Minibinder mutations against ribosomal protein bS16

The target is small ribosomal subunit protein bS16.

Target sequence: MAVKIRLKRMGAKKSPFYRIVVADSRSPRDGRFIETVGTYNPVAKPAEVKIDEELALKWLQTGAKPSDTVRNLFSSQGIMEKFHNAKQGK

Starting binder sequence: SSEVARELADVFRSMSPAVRRSVASQLLAAVRRGRREGNVGGANMQVIEENLKTADEETENQLDDLLALLDELEDRPEAIIDVLEEVLQ

The predicted pose of the binder on its target:
């Protein structure tokens, strides 16, 4: 089963806040998700990114594929570098 | 899917003509650049974040809708381009 990490809009319509969620790649955008690994507020100045690094790394190591947007967020937080180093160092 | 692409077009159609033209033009360039660089989602995200810096509340909501839809469509850049070209006509 393919698992993706993607953005999900927070509950209220017209909210600029996102959850970064782990979901089955075939789930609808507004469908069920497995869990939340962070939040993203693009309207904050500077843009606010809060990610549970250990949880994000766990999912990456199990093969979850981040969307391009999530990958950029993970990269901005150093998570992709840590993930790549862990794969190479093992 | 065509459903998400239709939603994308609808958001652009809800924008004022000036905002629609500006944002759609920026995204068209970004999607084409992102395809060349293998990072469509990142290129689109950069456009959205830049536009959010100066957006009023209504435009913020529209840009937020775009970000979510563009994230879902990032692996289908031709669908994004088709919508952008359509709304720029």
């Amino acid at each position: 089963m393919a698992v993706k990490i993607r953005l999900k809009r927070m509950g209220a319509k017209k909210s600029p806040f996102y959850r970064i969620v782990v979901a089955d790649s075939r789930s609808p955008r507004d469908g069920r998700f497995i869990e939340t690994v962070g939040t993203y507020n693009p309207v904050a100045k500077p843009a606010e990114v809060k990610i549970d690094e250990e949880l994000a790394l766990k999912w990456l190591q199990t093969g979850a594929k981040p969307s391009d947007t999530v990958r950029n967020l993970f990269s901005s937080q150093g998570i992709m570098e840590k993930f790549h180093n862990a794969k190479q160092g093992k | 899917s065509s459903e998400v692409a239709r939603e994308l077009a609808d958001v652009f159609r809800s924008m004022s003509p000036a905002v629609r033209r500006s944002v759609a033009s920026q995204l068209l360039a970004a999607v084409r650049r992102g395809r060349r660089e293998g990072n469509v989602g990142g290129a689109n995200m950069q456009v959205i974040e830049e536009n959010l810096k100066t957006a009023d509340e209504e435009t913020e909501n529209q840009l937020d809708d775009l970000l979510a839809l563009l994230d879902e469509l990032e692996d289908r850049p031709e669908a994004i381009i088709d919508v952008l070209e359509e709304v720029l006509q």

All structures and binding outcomes here are computed predictions, not measurements.

1. Problem: The first round mutates the binder's glycine 41 to asparagine and leucine 52 to phenylalanine. In helix 3, the Gly41 backbone hydrogen-bonds to target Asp68, and Leu52 rests against target Pro42 and Val43. How does the variant compare with its parent, the best design so far? Solution: It ranks worse and is discarded. No reliable complex emerges, perhaps because one or both larger side chains crowd the interface.

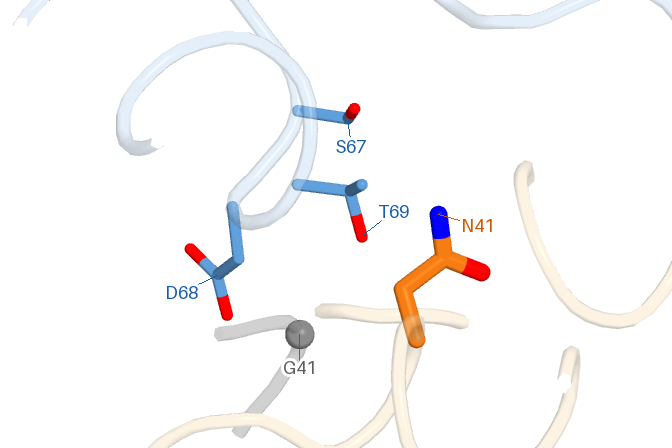
Glycine 41 to asparagine, with the old residue gray, the new one orange, and target Ser67, Asp68 and Thr69 blue. Throughout, dashed lines are the polar contacts of just the one model drawn; the text goes by what most predictions agree on, which may be fewer bonds.

2. Problem: In helix 4, Asp65 forms a salt bridge with target Arg9, while Glu74 touches target Ser67 and bonds to the Asp68 backbone. What follows from mutating aspartate 65 to threonine and glutamate 74 to aspartate? Solution: A predicted loss, with the binder's placement uncertain. Removing the charge facing Arg9 may contribute, but this round cannot separate the mutations.

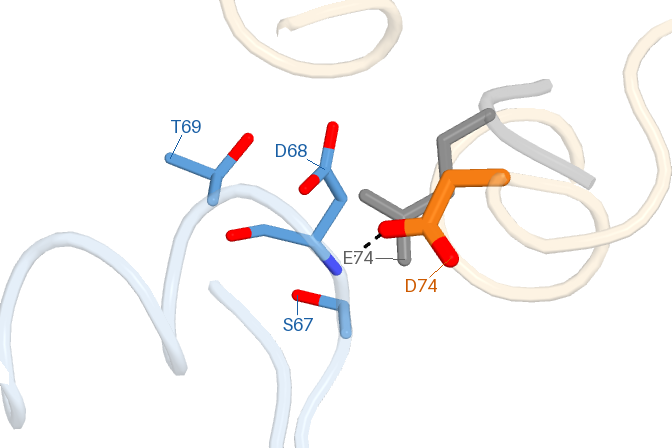
Glutamate 74 to aspartate, beside target Ser67, Asp68 and Thr69.

3. Problem: What if the only mutation is aspartate 65 to asparagine, at the salt bridge with target Arg9? Solution: The variant ranks worse and has no dependable docking. Asparagine is similar in size but neutral, so the negative charge probably matters.

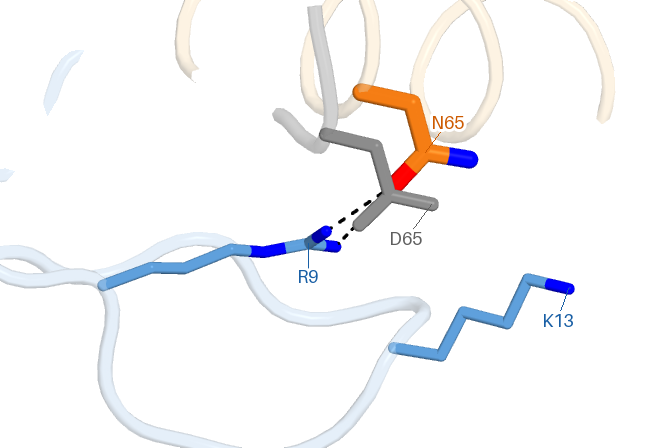
Aspartate 65 to asparagine, near target Arg9 and Lys13.

4. Problem: In helix 3, Met45 lies against target Thr69 and Leu73, and Glu49 hydrogen-bonds to target Tyr40. How do methionine 45 to glutamine and glutamate 49 to asparagine fare? Solution: Together they are predicted to diminish binding. The new contacts are uncertain, but glutamine may be too polar for Leu73, or asparagine too short to reach Tyr40.

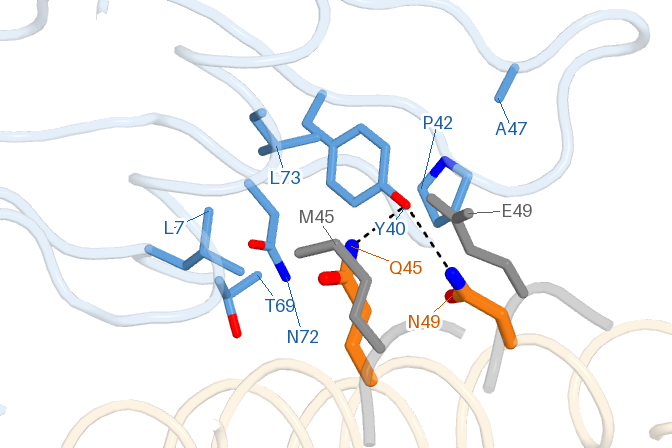
Methionine 45 to glutamine and glutamate 49 to asparagine, facing target Tyr40, Thr69 and Leu73.

5. Problem: This round pairs glutamate 49 to histidine with aspartate 65 to asparagine, changing the partners of target Tyr40 and Arg9. What happens? Solution: The pair ranks worse, without a trustworthy structure. Asn65 is already unfavorable alone, so the histidine's effect is unknown.

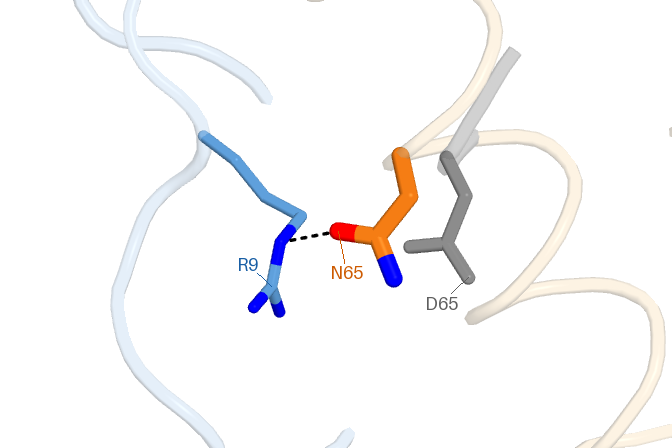
Aspartate 65 to asparagine, beside target Arg9.

6. Problem: Binder Ala68, in helix 4, touches target Tyr18. What does alanine 68 to leucine do? Solution: The ranking is essentially unchanged, and the parent stays. Leucine reaches target Arg9 as well as Tyr18, binder Met45 meets target Asn72, and binder Asp64 pairs with Arg9. These added contacts bring no evident benefit in this parent.

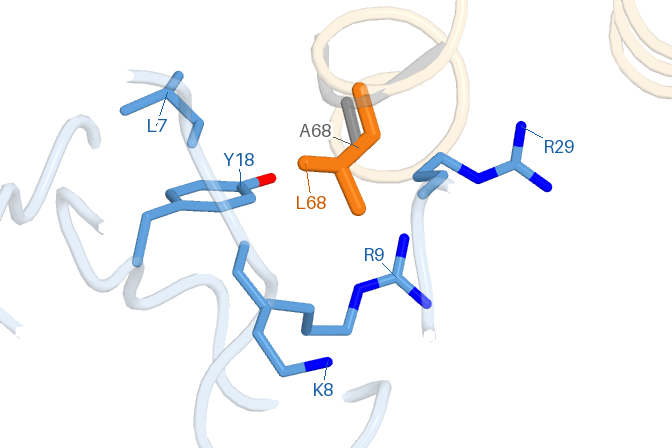
Alanine 68 to leucine, among target Leu7, Arg9, Tyr18 and Arg29.

7. Problem: How does leucine 52 to methionine suit the nonpolar patch formed by target Pro42 and Val43? Solution: It gives a predicted loss, and the binder cannot be placed with confidence. Both side chains are hydrophobic, which suggests that leucine's branched shape matters too.

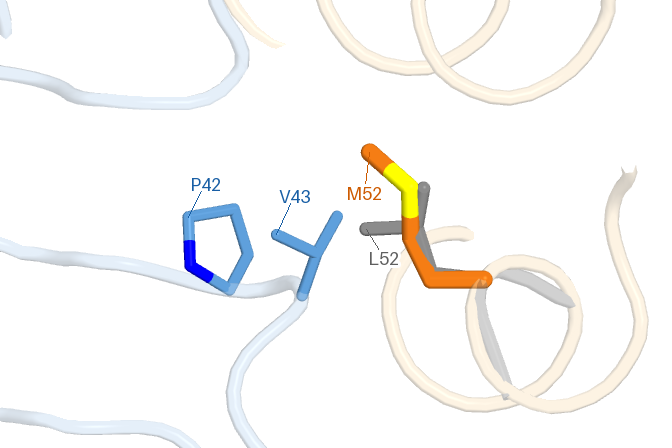
Leucine 52 to methionine, overlaid on the parent's pose by target Pro42 and Val43.

8. Problem: In helix 4, Glu60 grazes target Val43, while Asp71 touches target Leu7 and hydrogen-bonds to Ser67 and Thr69. What comes of glutamate 60 to arginine with aspartate 71 to glutamate? Solution: The variant ranks better and becomes the parent. Arg60 settles against Val43. Glu71 contacts target Arg6, Leu7, Ser67 and Thr69, bonding to Ser67 and the Leu7 backbone. Binder Asp64 also gains a salt bridge to target Arg9, and binder Glu74 a hydrogen bond to Thr69. Longer reach may help, though neither mutation is tested alone here.

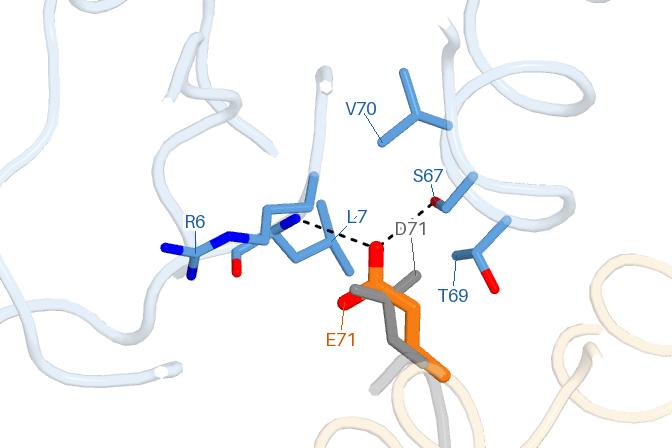
Aspartate 71 to glutamate, with target Arg6, Leu7, Ser67 and Thr69.

9. Problem: Binder Glu71 spans target Arg6, Leu7, Ser67 and Thr69. With Arg60 retained, what does glutamate 71 to aspartate do? Solution: The predicted loss is large, and no reliable complex remains. Position 71 therefore matters in this parent, possibly because the shorter side chain holds a charge near Leu7 without reaching its backbone.

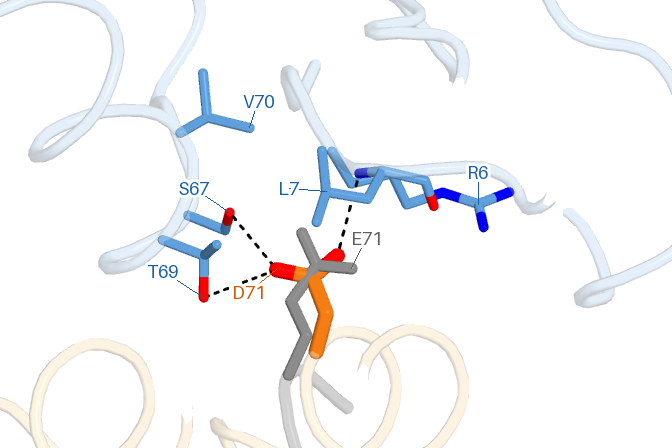
Glutamate 71 to aspartate, with target Arg6, Leu7, Ser67 and Thr69.

10. Problem: Gly42, in helix 3, only brushes target Asn72. What is the effect of glycine 42 to arginine? Solution: It is predicted to diminish binding. Arginine makes no more of Asn72, and binder Val40 loses its backbone hydrogen bond to target Asp68. The added bulk may unsettle the start of the helix.

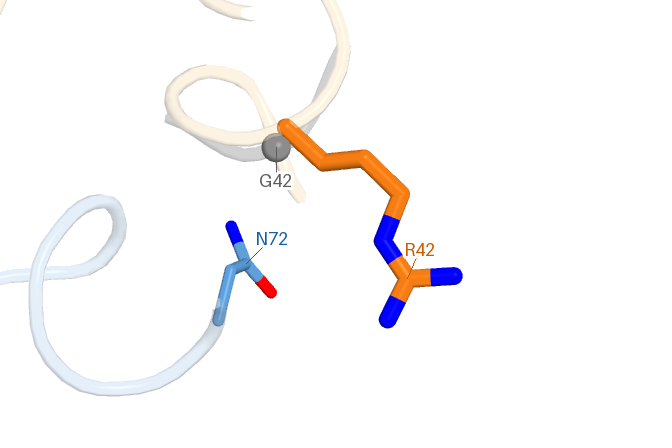
Glycine 42 to arginine, near target Asn72.

11. Problem: Binder Glu71 hydrogen-bonds to target Ser67 and the Leu7 backbone. How does glutamate 71 to isoleucine rank? Solution: About level with the parent, which keeps glutamate. Isoleucine lies against target Leu7 and Tyr18, and binder Glu74 against target Thr69. Binder Glu7, Asn39 and Asp64 lose polar links to target Arg29, Asn72 and Tyr18, respectively. Hydrophobic packing may offset the missing bonds.

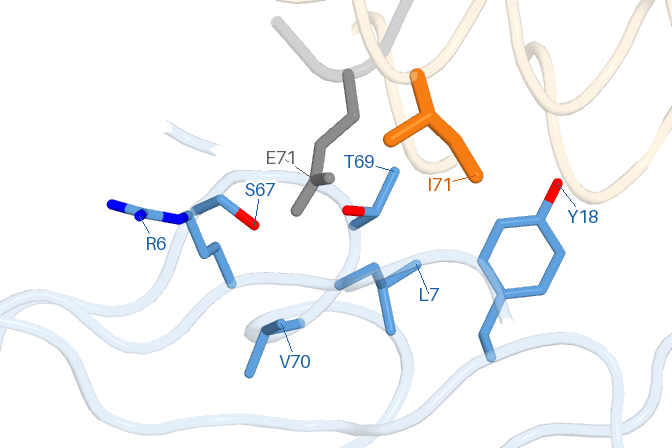
Glutamate 71 to isoleucine, among target Leu7, Tyr18, Ser67 and Thr69.

12. Problem: What does glycine 42 to threonine make of that position's faint contact with target Asn72? Solution: The variant ranks worse. Threonine touches Asn72 and hydrogen-bonds to target Asp68, and packing grows elsewhere, but binder Asn39 loses its bond to Asn72. The contacts do not readily explain the result, although both replacements for Gly42 cost a neighbor a hydrogen bond.

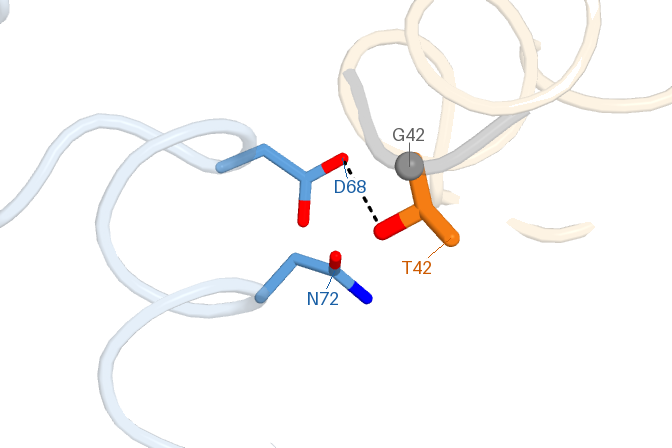
Glycine 42 to threonine, beside target Asp68 and Asn72.

13. Problem: The binder's Val40 backbone bonds to target Asp68, and its Asn61 skims target Lys14. What follows from valine 40 to proline with asparagine 61 to glutamine? Solution: The design ranks far worse, with no credible docking. Proline lacks a backbone amide hydrogen and could break the bond to Asp68, but glutamine may also contribute.

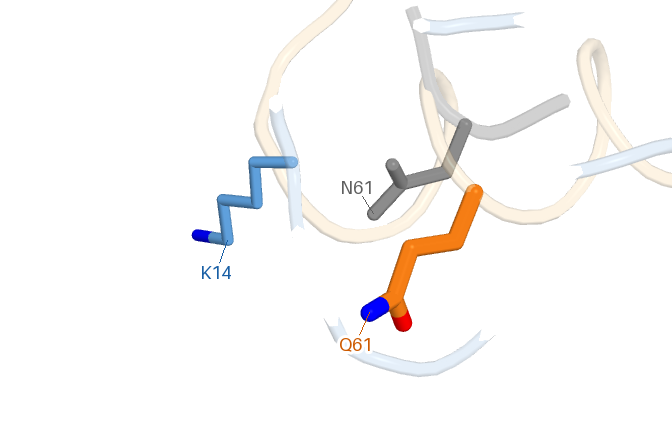
Asparagine 61 to glutamine, near target Lys14.

14. Problem: Binder Glu74 bonds to the backbone of target Asp68 and Thr69, close to Asp68's negative charge. What does glutamate 74 to aspartate do alone? Solution: It brings a large predicted gain and is carried forward. Aspartate keeps the hydrogen bonds without the close approach of like charges, which probably eases repulsion. Elsewhere, binder Met45 and Glu57 gain packing, while Arg60 and Asp64 lose some. The loss in round 2 may thus reflect Thr65 or the different parent.

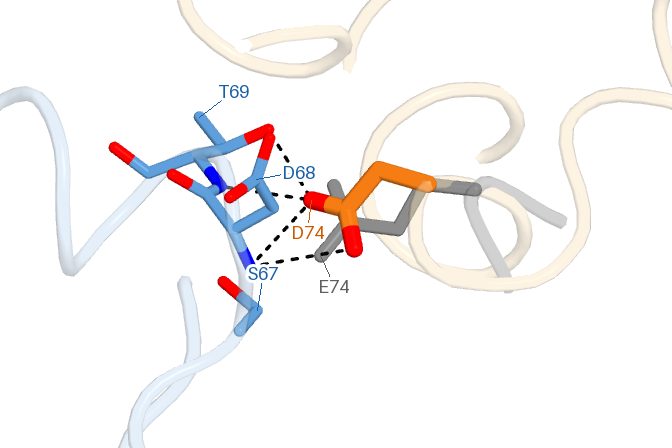
Glutamate 74 to aspartate, facing target Ser67, Asp68 and Thr69.

15. Problem: Binder Met45 now sits among target Tyr40, Thr69, Asn72 and Leu73, while binder Glu49 bonds to Tyr40 and touches target Pro42. How do methionine 45 to phenylalanine and glutamate 49 to phenylalanine fare? Solution: They are predicted to diminish binding sharply, leaving the complex unresolved. Rigid rings may fit poorly, and phenylalanine cannot reproduce the hydrogen bond to Tyr40.

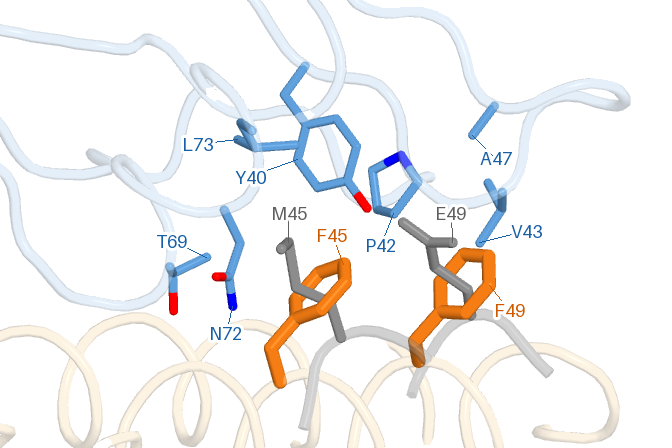
Methionine 45 and glutamate 49 to phenylalanine, against target Tyr40, Pro42, Asn72 and Leu73.

16. Problem: Asp64, in helix 4, forms a salt bridge with target Arg9, touches Pro16 and hydrogen-bonds to Tyr18. What results from aspartate 64 to alanine? Solution: The mutation is predicted to boost binding and joins the parent. Alanine fits against Arg9 and Pro16 and keeps the backbone bond to Tyr18. Binder Asn61 now bonds to Arg9, although binder Glu57 loses a salt bridge to target Lys14. Burying the aspartate may cost more than its bonds return.

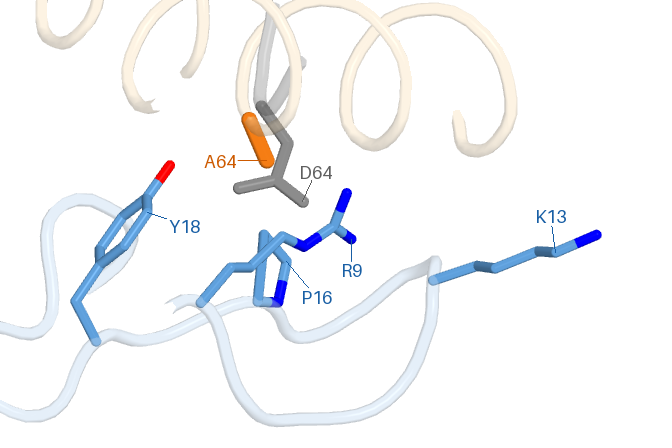
Aspartate 64 to alanine, among target Arg9, Pro16 and Tyr18.

17. Problem: Binder Ala68 now scarcely reaches target Tyr18. How does alanine 68 to leucine fare in this parent? Solution: It ranks better and is kept. Leucine nestles among target Leu7, Arg9, Tyr18 and Arg29, and binder Leu67 also reaches Leu7. Binder Arg60 leaves target Val43, and binder Asn61 loses its backbone bond to Arg9. Since the same mutation is neutral in round 6, the intervening mutations probably let leucine fill this site more fully.

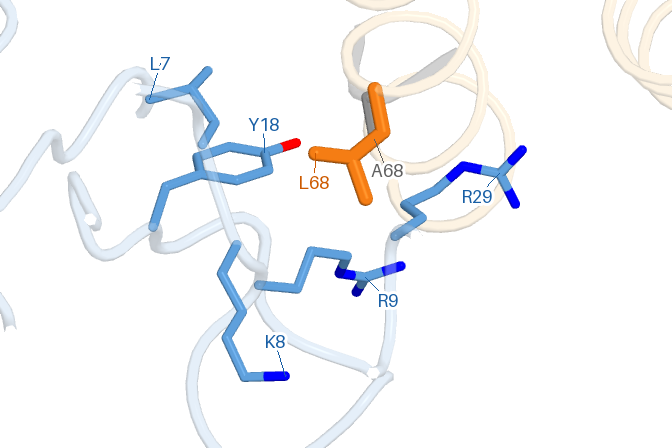
Alanine 68 to leucine, with target Leu7, Arg9, Tyr18 and Arg29.

The best design carries Arg60, Ala64, Leu68, Glu71 and Asp74. It ranks far better than the start, and its interface is predicted with confidence.

Final sequence: SSEVARELADVFRSMSPAVRRSVASQLLAAVRRGRREGNVGGANMQVIEENLKTADEETRNQLADLLLLLEELDDRPEAIIDVLEEVLQ

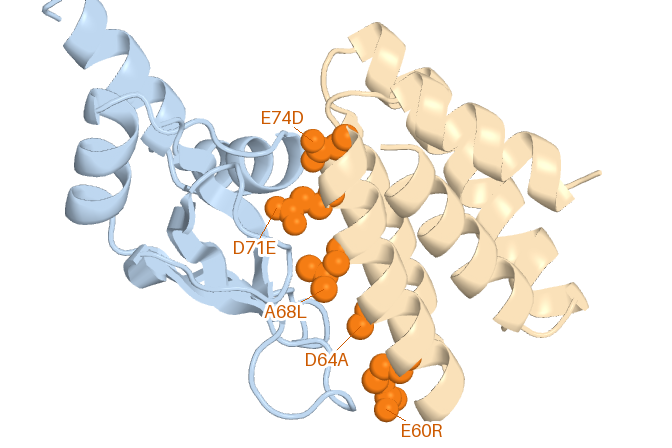
The final complex, with the target pale blue, the binder pale orange, and side chains that differ from the start as orange spheres.

Along binder helix 4, the predictions favor nonpolar side chains facing target Leu7, Pro16 and Tyr18: a small alanine at 64 and, with the other mutations present, leucine at 68 beside Leu67. Acids flank this patch, with Asp65 pairing with target Arg9, and the untested Glu72 and helix 1 Glu7 with target Arg29. Position 71 accepts glutamate or isoleucine, while 74 favors a short aspartate that bonds to the backbone of target Asp68 and Thr69.

Along helix 3, they favor the original residues: Val40 and Gly41 for backbone bonds to target Asp68, glycine at 42, flexible Met45 and branched Leu52 for packing, and Glu49 to bond with target Tyr40. They argue against neutralizing Asp65, shortening Glu71 to aspartate, enlarging Gly42 or putting methionine at 52. Proline at 40 and aromatic rings at 45, 49 or 52 also look unfavorable, though that evidence comes only from paired mutations.